# Tuning an antibody Fv against a YopX domain protein

The target is a YopX protein domain-containing protein from Calditrichota.

Target sequence: MKHTFLYQEGVWKANGIFSDENRQDIEVNGQMDIRHVKNSWIAESFLEMQLKEPVQIMNRYQIDVPETEQPFLSWTALNMALGPTKGHFVVVGDTIFSLFQTSDGQRGSESFRKIDDQHYHNKGFLIENDKVVSCWEIGWKKNNAE

Starting Fv, with each chain numbered sequentially: VH: EVQLVESGGGLVKPGGSLKLSCTASGFDFRYFPFSWVRQTPEKRLEWVAFIRTRGKSKYYPDTVKGRFTISRDNAENTLYLQMSSLKSEDTAIYYCARANFLAMDYWGLGTTLTVSS VL: DIQMTQSPSSLSASLGGRVTITCKASQDVFKYLAWYQHKPGKGPRLLIHYASNLKPGIPSRFSGSGSGRDYSFSISNLEPEDVATYYCLQYLNFQSFGAGTKLELK

Computed backbone of the complex, before any changes:
Amino acid sequence: MKHTFLYQEGVWKANGIFSDENRQDIEVNGQMDIRHVKNSWIAESFLEMQLKEPVQIMNRYQIDVPETEQPFLSWTALNMALGPTKGHFVVVGDTIFSLFQTSDGQRGSESFRKIDDQHYHNKGFLIENDKVVSCWEIGWKKNNAE
Amino acid sequence: EVQLVESGGGLVKPGGSLKLSCTASGFDFRYFPFSWVRQTPEKRLEWVAFIRTRGKSKYYPDTVKGRFTISRDNAENTLYLQMSSLKSEDTAIYYCARANFLAMDYWGLGTTLTVSS
Amino acid sequence: DIQMTQSPSSLSASLGGRVTITCKASQDVFKYLAWYQHKPGKGPRLLIHYASNLKPGIPSRFSGSGSGRDYSFSISNLEPEDVATYYCLQYLNFQSFGAGTKLELK
Repeated sequence: MKHTFLYQEGVWKANGIFSDENRQDIEVNGQMDIRHVKNSWIAESFLEMQLKEPVQIMNRYQIDVPETEQPFLSWTALNMALGPTKGHFVVVGDTIFSLFQTSDGQRGSESFRKIDDQHYHNKGFLIENDKVVSCWEIGWKKNNAE
Repeated sequence: EVQLVESGGGLVKPGGSLKLSCTASGFDFRYFPFSWVRQTPEKRLEWVAFIRTRGKSKYYPDTVKGRFTISRDNAENTLYLQMSSLKSEDTAIYYCARANFLAMDYWGLGTTLTVSS
Repeated sequence: DIQMTQSPSSLSASLGGRVTITCKASQDVFKYLAWYQHKPGKGPRLLIHYASNLKPGIPSRFSGSGSGRDYSFSISNLEPEDVATYYCLQYLNFQSFGAGTKLELK
């Protein structure tokens, strides 16, 4: 299985929902820009939660891609809502899994399941003190022009 | 309308303490991190504290670490800055700033702290 | 940790003119660079984020550019309301401001 999300440069549009302990089914939209540089992939996401005053979230992922093939890829990210985070991507068949931890000790997991070369379905959740505190479902669609 | 209103500034002697407040309205306070930023008499802007949405992660520059404590009460839509061991160098206008998109998009009008004997 | 060197410290320019202010970071800030306008008695006002993105509601005569360590901010068609002090901010790793640039009209 060859993946396109993260594995190819390009821009992906996001549309989905986010829920937490305070609110259910908040609409989320935005994009992620993926670039490949020497020994790293850089993914920058700009997402907006559609509240009365929209909440804008920006992530900058740095994914380490060593010269030798590895069973997983390590990454770090900056996120103002969650703080610095670190984690791993692991490919299993049609799905890219992620396990990660925030600087506050919250832990999360998400999946990016390939639908086709231009569409992925992303589900995730965040845990604190053995309780799920937030979850999301996001559709990612690759821009045709790049 | 987004509003941030600082209060609690005043005149304090060196070594004293003071607590600043910032009351927020017009948005869901729970979803935004906040900073305290001060403007010195020399017109420099200096970040002095940052707090994430849940109030557990707090960050400070070395110049104030151990002397200042940022906190938030999400039920009361209020941000605080507890300052102790105040020095003349802490004299400034203190601003409450809402963080958004990794930058600060709304600021209050500020509250003035003067540290003088 | 990240130092911002802003120049010039002051500017004097005519109405309708154009000015440019620069900031140099001590290391790459990957376009996590914002520009603020500050007037006495008011809080700072965000003009530009991510090096070049104009905040909604800010006039297009304000602009920003740059990458890596080197960033520029310009005001065209200067108006009396543009008299203010301007600051850059890096926000890649916490927050560091430039020293500021005071803009005056001739």

All structures and outcomes here are computed, not measured, with each substitution's effect inferred from a predicted interface.

## The light-chain loops

Round 1 makes light-chain p.Asn53Lys in CDR-L2, where the asparagine has no steady target contact. True or false: this variant is predicted to bind less tightly than the incumbent, the best design so far?

Prediction: false; binding is roughly equal. The lysine finds no lasting partner either, which probably explains the tie. The starting design stays.

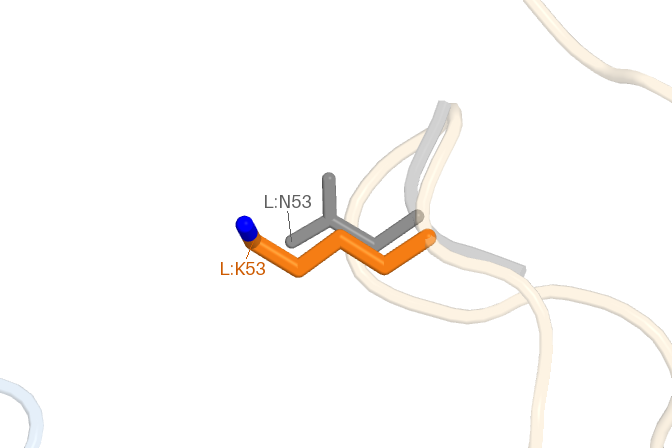
Light-chain p.Asn53Lys, with the old side chain gray, the new one orange, and no target residue (blue in other close-ups) near enough to draw. Here and below, any dashes link polar atoms that lie close in one sampled model; the text follows the consensus of the predictions, so the two can differ.

Round 2 pairs light-chain p.Tyr32His and p.Tyr50Phe. Both tyrosines hydrogen-bond to target Glu44 and lie against Met58; Tyr32 also meets target Arg60, and Tyr50 target Phe46. Would you regret ordering this pair?

Prediction: probably; binding gets far worse. The model cannot place the variant reliably. Losing both hydroxyls beside the target's carboxylate is a plausible cause, though neither substitution is tested alone.

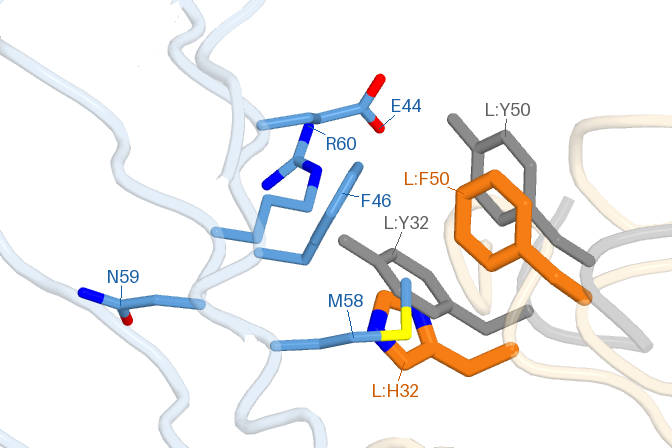
Light-chain p.Tyr32His and p.Tyr50Phe beside target Glu44, Phe46, Met58 and Arg60.

## The heavy-chain loops and the light-chain rim

Round 3 combines heavy-chain p.Asn100Arg and p.Phe101Leu in CDR-H3. Asn100 hydrogen-bonds to the backbone of target Gln56, while Phe101 rests against target Phe46, Gln56 and Met58. Does the pair improve predicted binding?

Prediction: no, it makes binding much worse. No dependable pose emerges. A long arginine may be unable to reproduce asparagine's close backbone bond, but the two substitutions' effects cannot be separated.

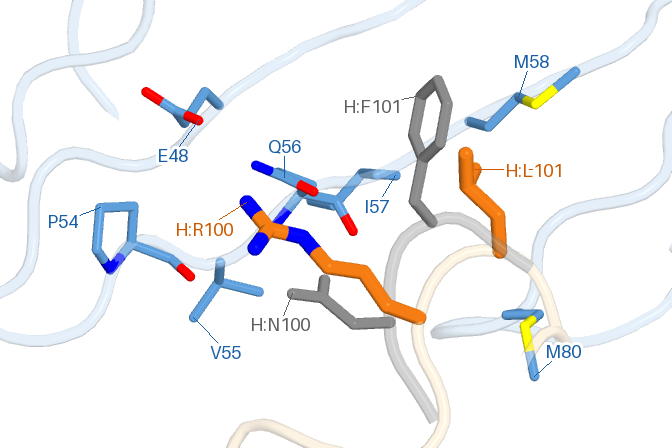
Heavy-chain p.Asn100Arg and p.Phe101Leu, laid onto the incumbent's pose near target Val55, Gln56 and Met58.

Round 4 makes heavy-chain p.Tyr31Val in CDR-H1. The tyrosine hydrogen-bonds to target Asp20 and nestles among Arg23, Met49, Leu51 and Val55. True or false: the valine variant is expected to bind less tightly than the incumbent?

Prediction: true, far less tightly. Its placement is uncertain. Valine is presumably too short for this pocket, and it has no hydroxyl to offer target Asp20.

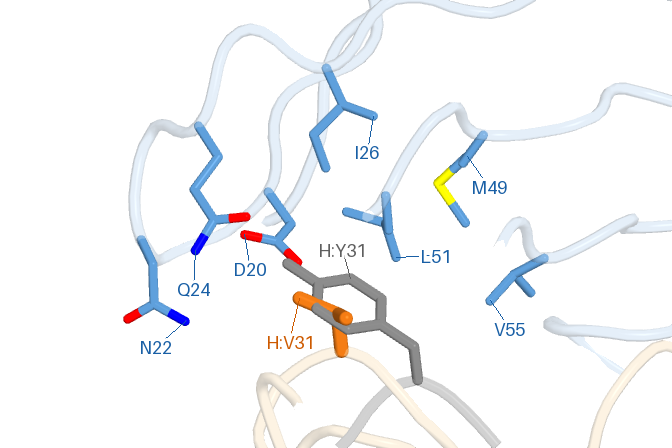
Heavy-chain p.Tyr31Val among target Asp20, Met49, Leu51 and Val55.

Round 5 makes light-chain p.Phe30Asp in CDR-L1, replacing a ring that leans on target Arg60. Is this an order you would regret?

Prediction: not really; binding is about unchanged. The aspartate forms salt bridges with target Arg35 and Arg60 but sits near the like-charged Glu44. Attraction may simply offset repulsion and lost packing. The incumbent stays.

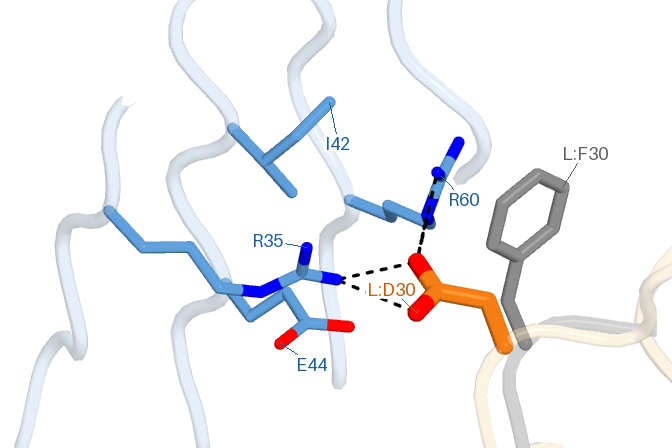
Light-chain p.Phe30Asp with target Arg35, Glu44 and Arg60.

Round 6 makes heavy-chain p.Arg52His in CDR-H2, where the arginine lies along target Leu82 and Gly83. Does histidine improve modelled binding?

Prediction: no, binding becomes far worse. The model settles on no trustworthy arrangement. A short, rigid histidine may not reach the surface that arginine's flexible chain covers.

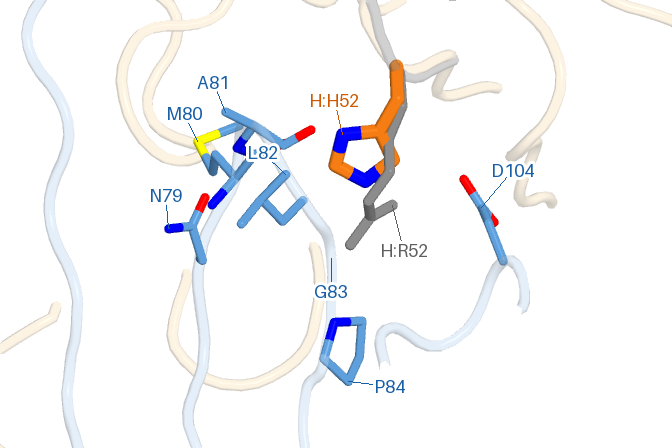
Heavy-chain p.Arg52His, laid onto the incumbent's pose near target Ala81, Leu82 and Gly83.

Round 7 makes heavy-chain p.Ala103Glu in CDR-H3. The alanine only grazes target Met80. True or false: this variant is predicted to bind less tightly than the incumbent?

Prediction: true, and by a wide margin. There is no reliable pose to inspect. A larger, charged side chain may fit poorly beside the hydrophobic methionine, so a faint contact need not mean spare room.

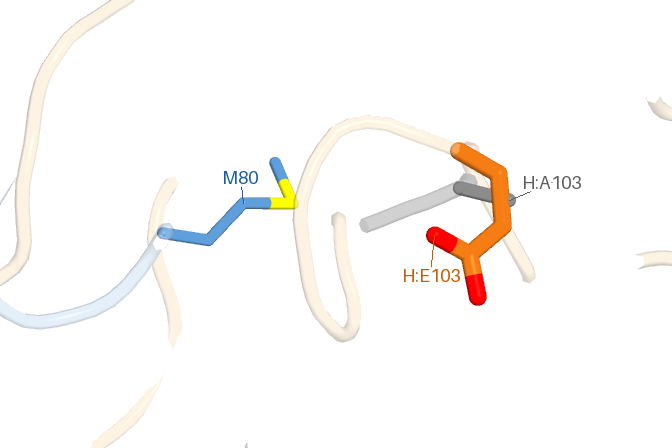
Heavy-chain p.Ala103Glu, laid onto the incumbent's pose beside target Met80.

## The base of CDR-H3 and the CDR-H1 pocket

Round 8 joins heavy-chain p.Ala99Gly with light-chain p.Lys55Gln. Ala99 brushes target Met80, and Lys55, in CDR-L2, has no persistent target contact. Would ordering these be a mistake?

Prediction: no, binding improves, and both substitutions enter the incumbent. Neither new residue holds a steady contact. Elsewhere, heavy-chain Tyr31 trades target Val55 for Ile26, and heavy-chain Phe32 gains target Glu53. The loops may settle differently, but the contacts do not clearly explain the gain, and neither substitution can take sole credit.

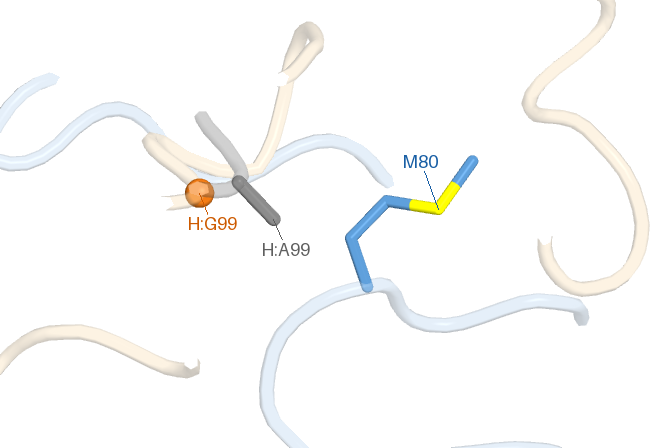
Heavy-chain p.Ala99Gly beside target Met80.

Round 9 combines heavy-chain p.Tyr31Arg with light-chain p.Phe30Leu. Tyr31 bonds to target Asp20 and now touches Arg23, Ile26, Met49 and Leu51; Phe30 lies against target Arg60. Does this combination improve predicted binding?

Prediction: no, it makes binding far worse. The pose is unresolved. Arginine in a largely hydrophobic pocket is the likelier culprit, since light-chain position 30 has already tolerated aspartate, but this round does not isolate it.

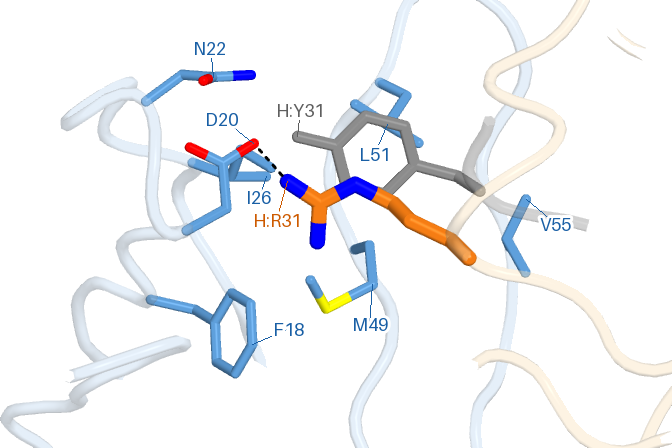
Heavy-chain p.Tyr31Arg among target Asp20, Ile26, Met49 and Leu51.

Round 10 makes heavy-chain p.Arg98Asn at the base of CDR-H3, where the arginine forms a salt bridge with target Glu53. True or false: the variant is expected to bind less tightly than the incumbent?

Prediction: true, much less tightly. The asparagine keeps no steady target contact, and heavy-chain Phe32 also loses its contact with Glu53. The salt bridge probably anchors this target loop, a job for which asparagine lacks both length and charge.

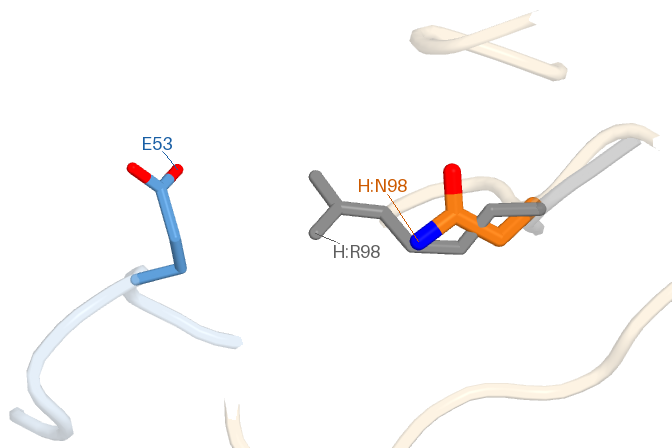
Heavy-chain p.Arg98Asn near target Glu53.

Round 11 makes heavy-chain p.Tyr31Phe, removing only the hydroxyl from the residue that bonds to target Asp20 and lies against Ile26, Met49 and Leu51. Would you regret ordering it?

Prediction: probably; binding gets far worse. Even with the ring preserved, the model finds no convincing pose. Alongside the valine and arginine variants, this suggests the pocket needs tyrosine's hydroxyl delivered to Asp20.

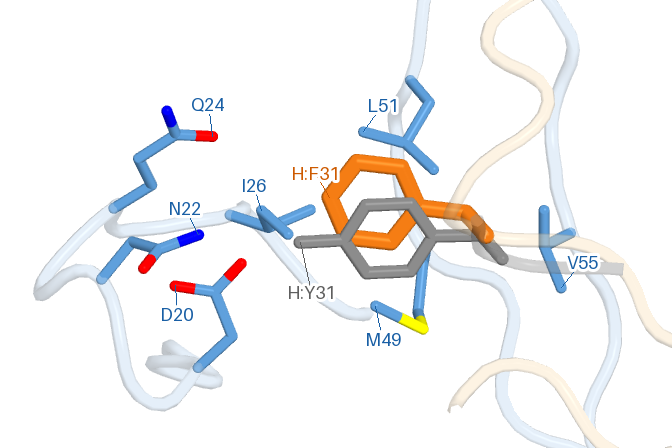
Heavy-chain p.Tyr31Phe among target Asp20, Ile26, Met49 and Leu51.

## The tip of CDR-H3

Round 12 makes heavy-chain p.Phe101Gly. In the current incumbent, the ring touches target Val55, Gln56, Ile57 and Ala81. Does glycine improve computed binding?

Prediction: yes, and it is carried forward. Gly101 forms a backbone-to-backbone hydrogen bond with Gln56, in a target strand. Shedding the side chain plausibly lets the loop approach the strand, something the leucine in round 3 may not have allowed.

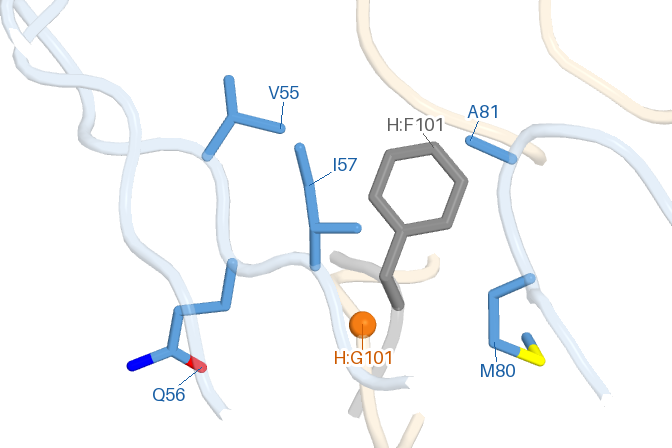
Heavy-chain p.Phe101Gly with target Val55, Gln56, Ile57 and Ala81.

Round 13 makes heavy-chain p.Leu102Gly, replacing a leucine that presses against target Met58. True or false: this variant is predicted to bind less tightly than the incumbent?

Prediction: false; it binds more tightly and becomes the incumbent. Gly102 just skims target Met80, while heavy-chain Arg54 gains packing against target Glu128. Less bulk here may let the neighboring loops seat better.

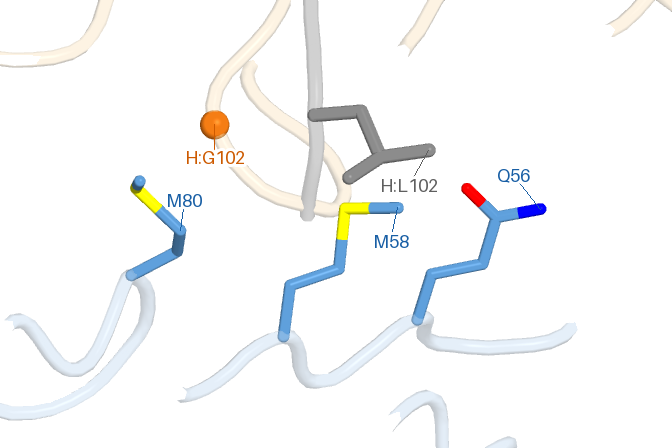
Heavy-chain p.Leu102Gly with target Gln56, Met58 and Met80.

Round 14 makes heavy-chain p.Gly102Tyr, at the glycine that lightly touches target Met80. Is this an order you would regret?

Prediction: probably; binding gets worse, so glycine stays. The tyrosine packs against target Gln56 and Met58, but heavy-chain Arg54 loses its packing on target Glu128, and light-chain Tyr32 loses target Met80. As with leucine, bulk here seems to buy local contact at the expense of the wider fit.

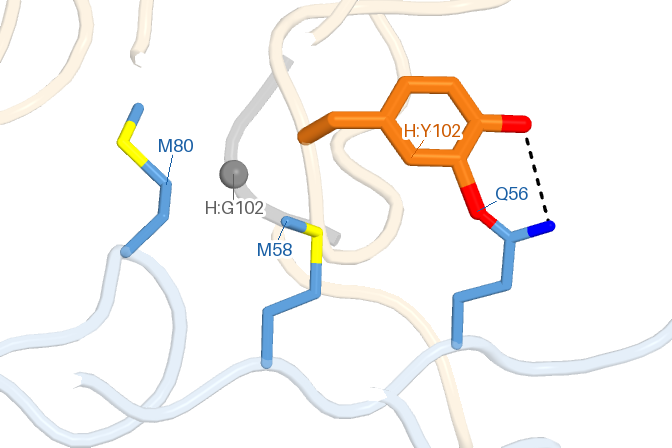
Heavy-chain p.Gly102Tyr with target Gln56, Met58 and Met80.

## What the target wants

The best design comes from round 13 and carries heavy-chain p.Ala99Gly, p.Phe101Gly and p.Leu102Gly plus light-chain p.Lys55Gln. Its interface is modelled with confidence, and its predicted binding is far better than the starting design's.

Final sequence: VH: EVQLVESGGGLVKPGGSLKLSCTASGFDFRYFPFSWVRQTPEKRLEWVAFIRTRGKSKYYPDTVKGRFTISRDNAENTLYLQMSSLKSEDTAIYYCARGNGGAMDYWGLGTTLTVSS VL: DIQMTQSPSSLSASLGGRVTITCKASQDVFKYLAWYQHKPGKGPRLLIHYASNLQPGIPSRFSGSGSGRDYSFSISNLEPEDVATYYCLQYLNFQSFGAGTKLELK

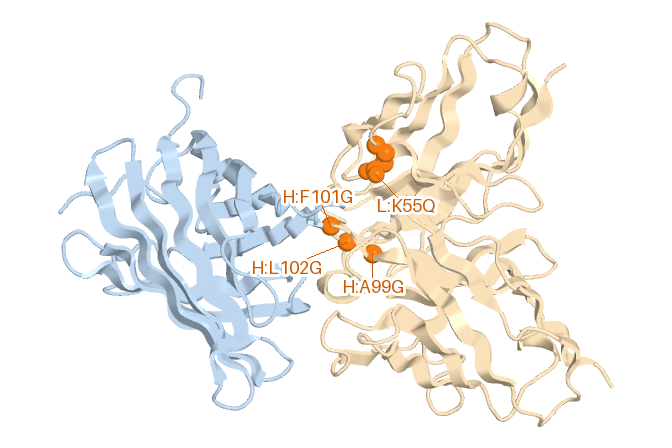
The final complex, with the target pale blue, the binder pale orange and side chains that differ from the start as orange spheres.

The predictions favor three heavy-chain anchors: Tyr31, with its hydroxyl on target Asp20 and its ring among hydrophobic residues; Arg98, paired with target Glu53; and Arg52, which lies along target Leu82 and in the final design bonds to the backbone of Ala81. They also support keeping heavy-chain Asn100 against the target's Pro54 and Gln56 backbone, and light-chain Tyr32 and Tyr50 on target Glu44, though these are changed only in pairs.

At the CDR-H3 tip, the predictions favor glycine at heavy-chain positions 101 and 102, apparently so the backbone can meet the target's Gln56 strand. Light-chain positions 30 and 53 look more forgiving, accepting aspartate and lysine respectively. The changes to avoid are bulk at that tip, glutamate at heavy-chain 103, and replacement of an anchor, even by something as similar as phenylalanine for tyrosine.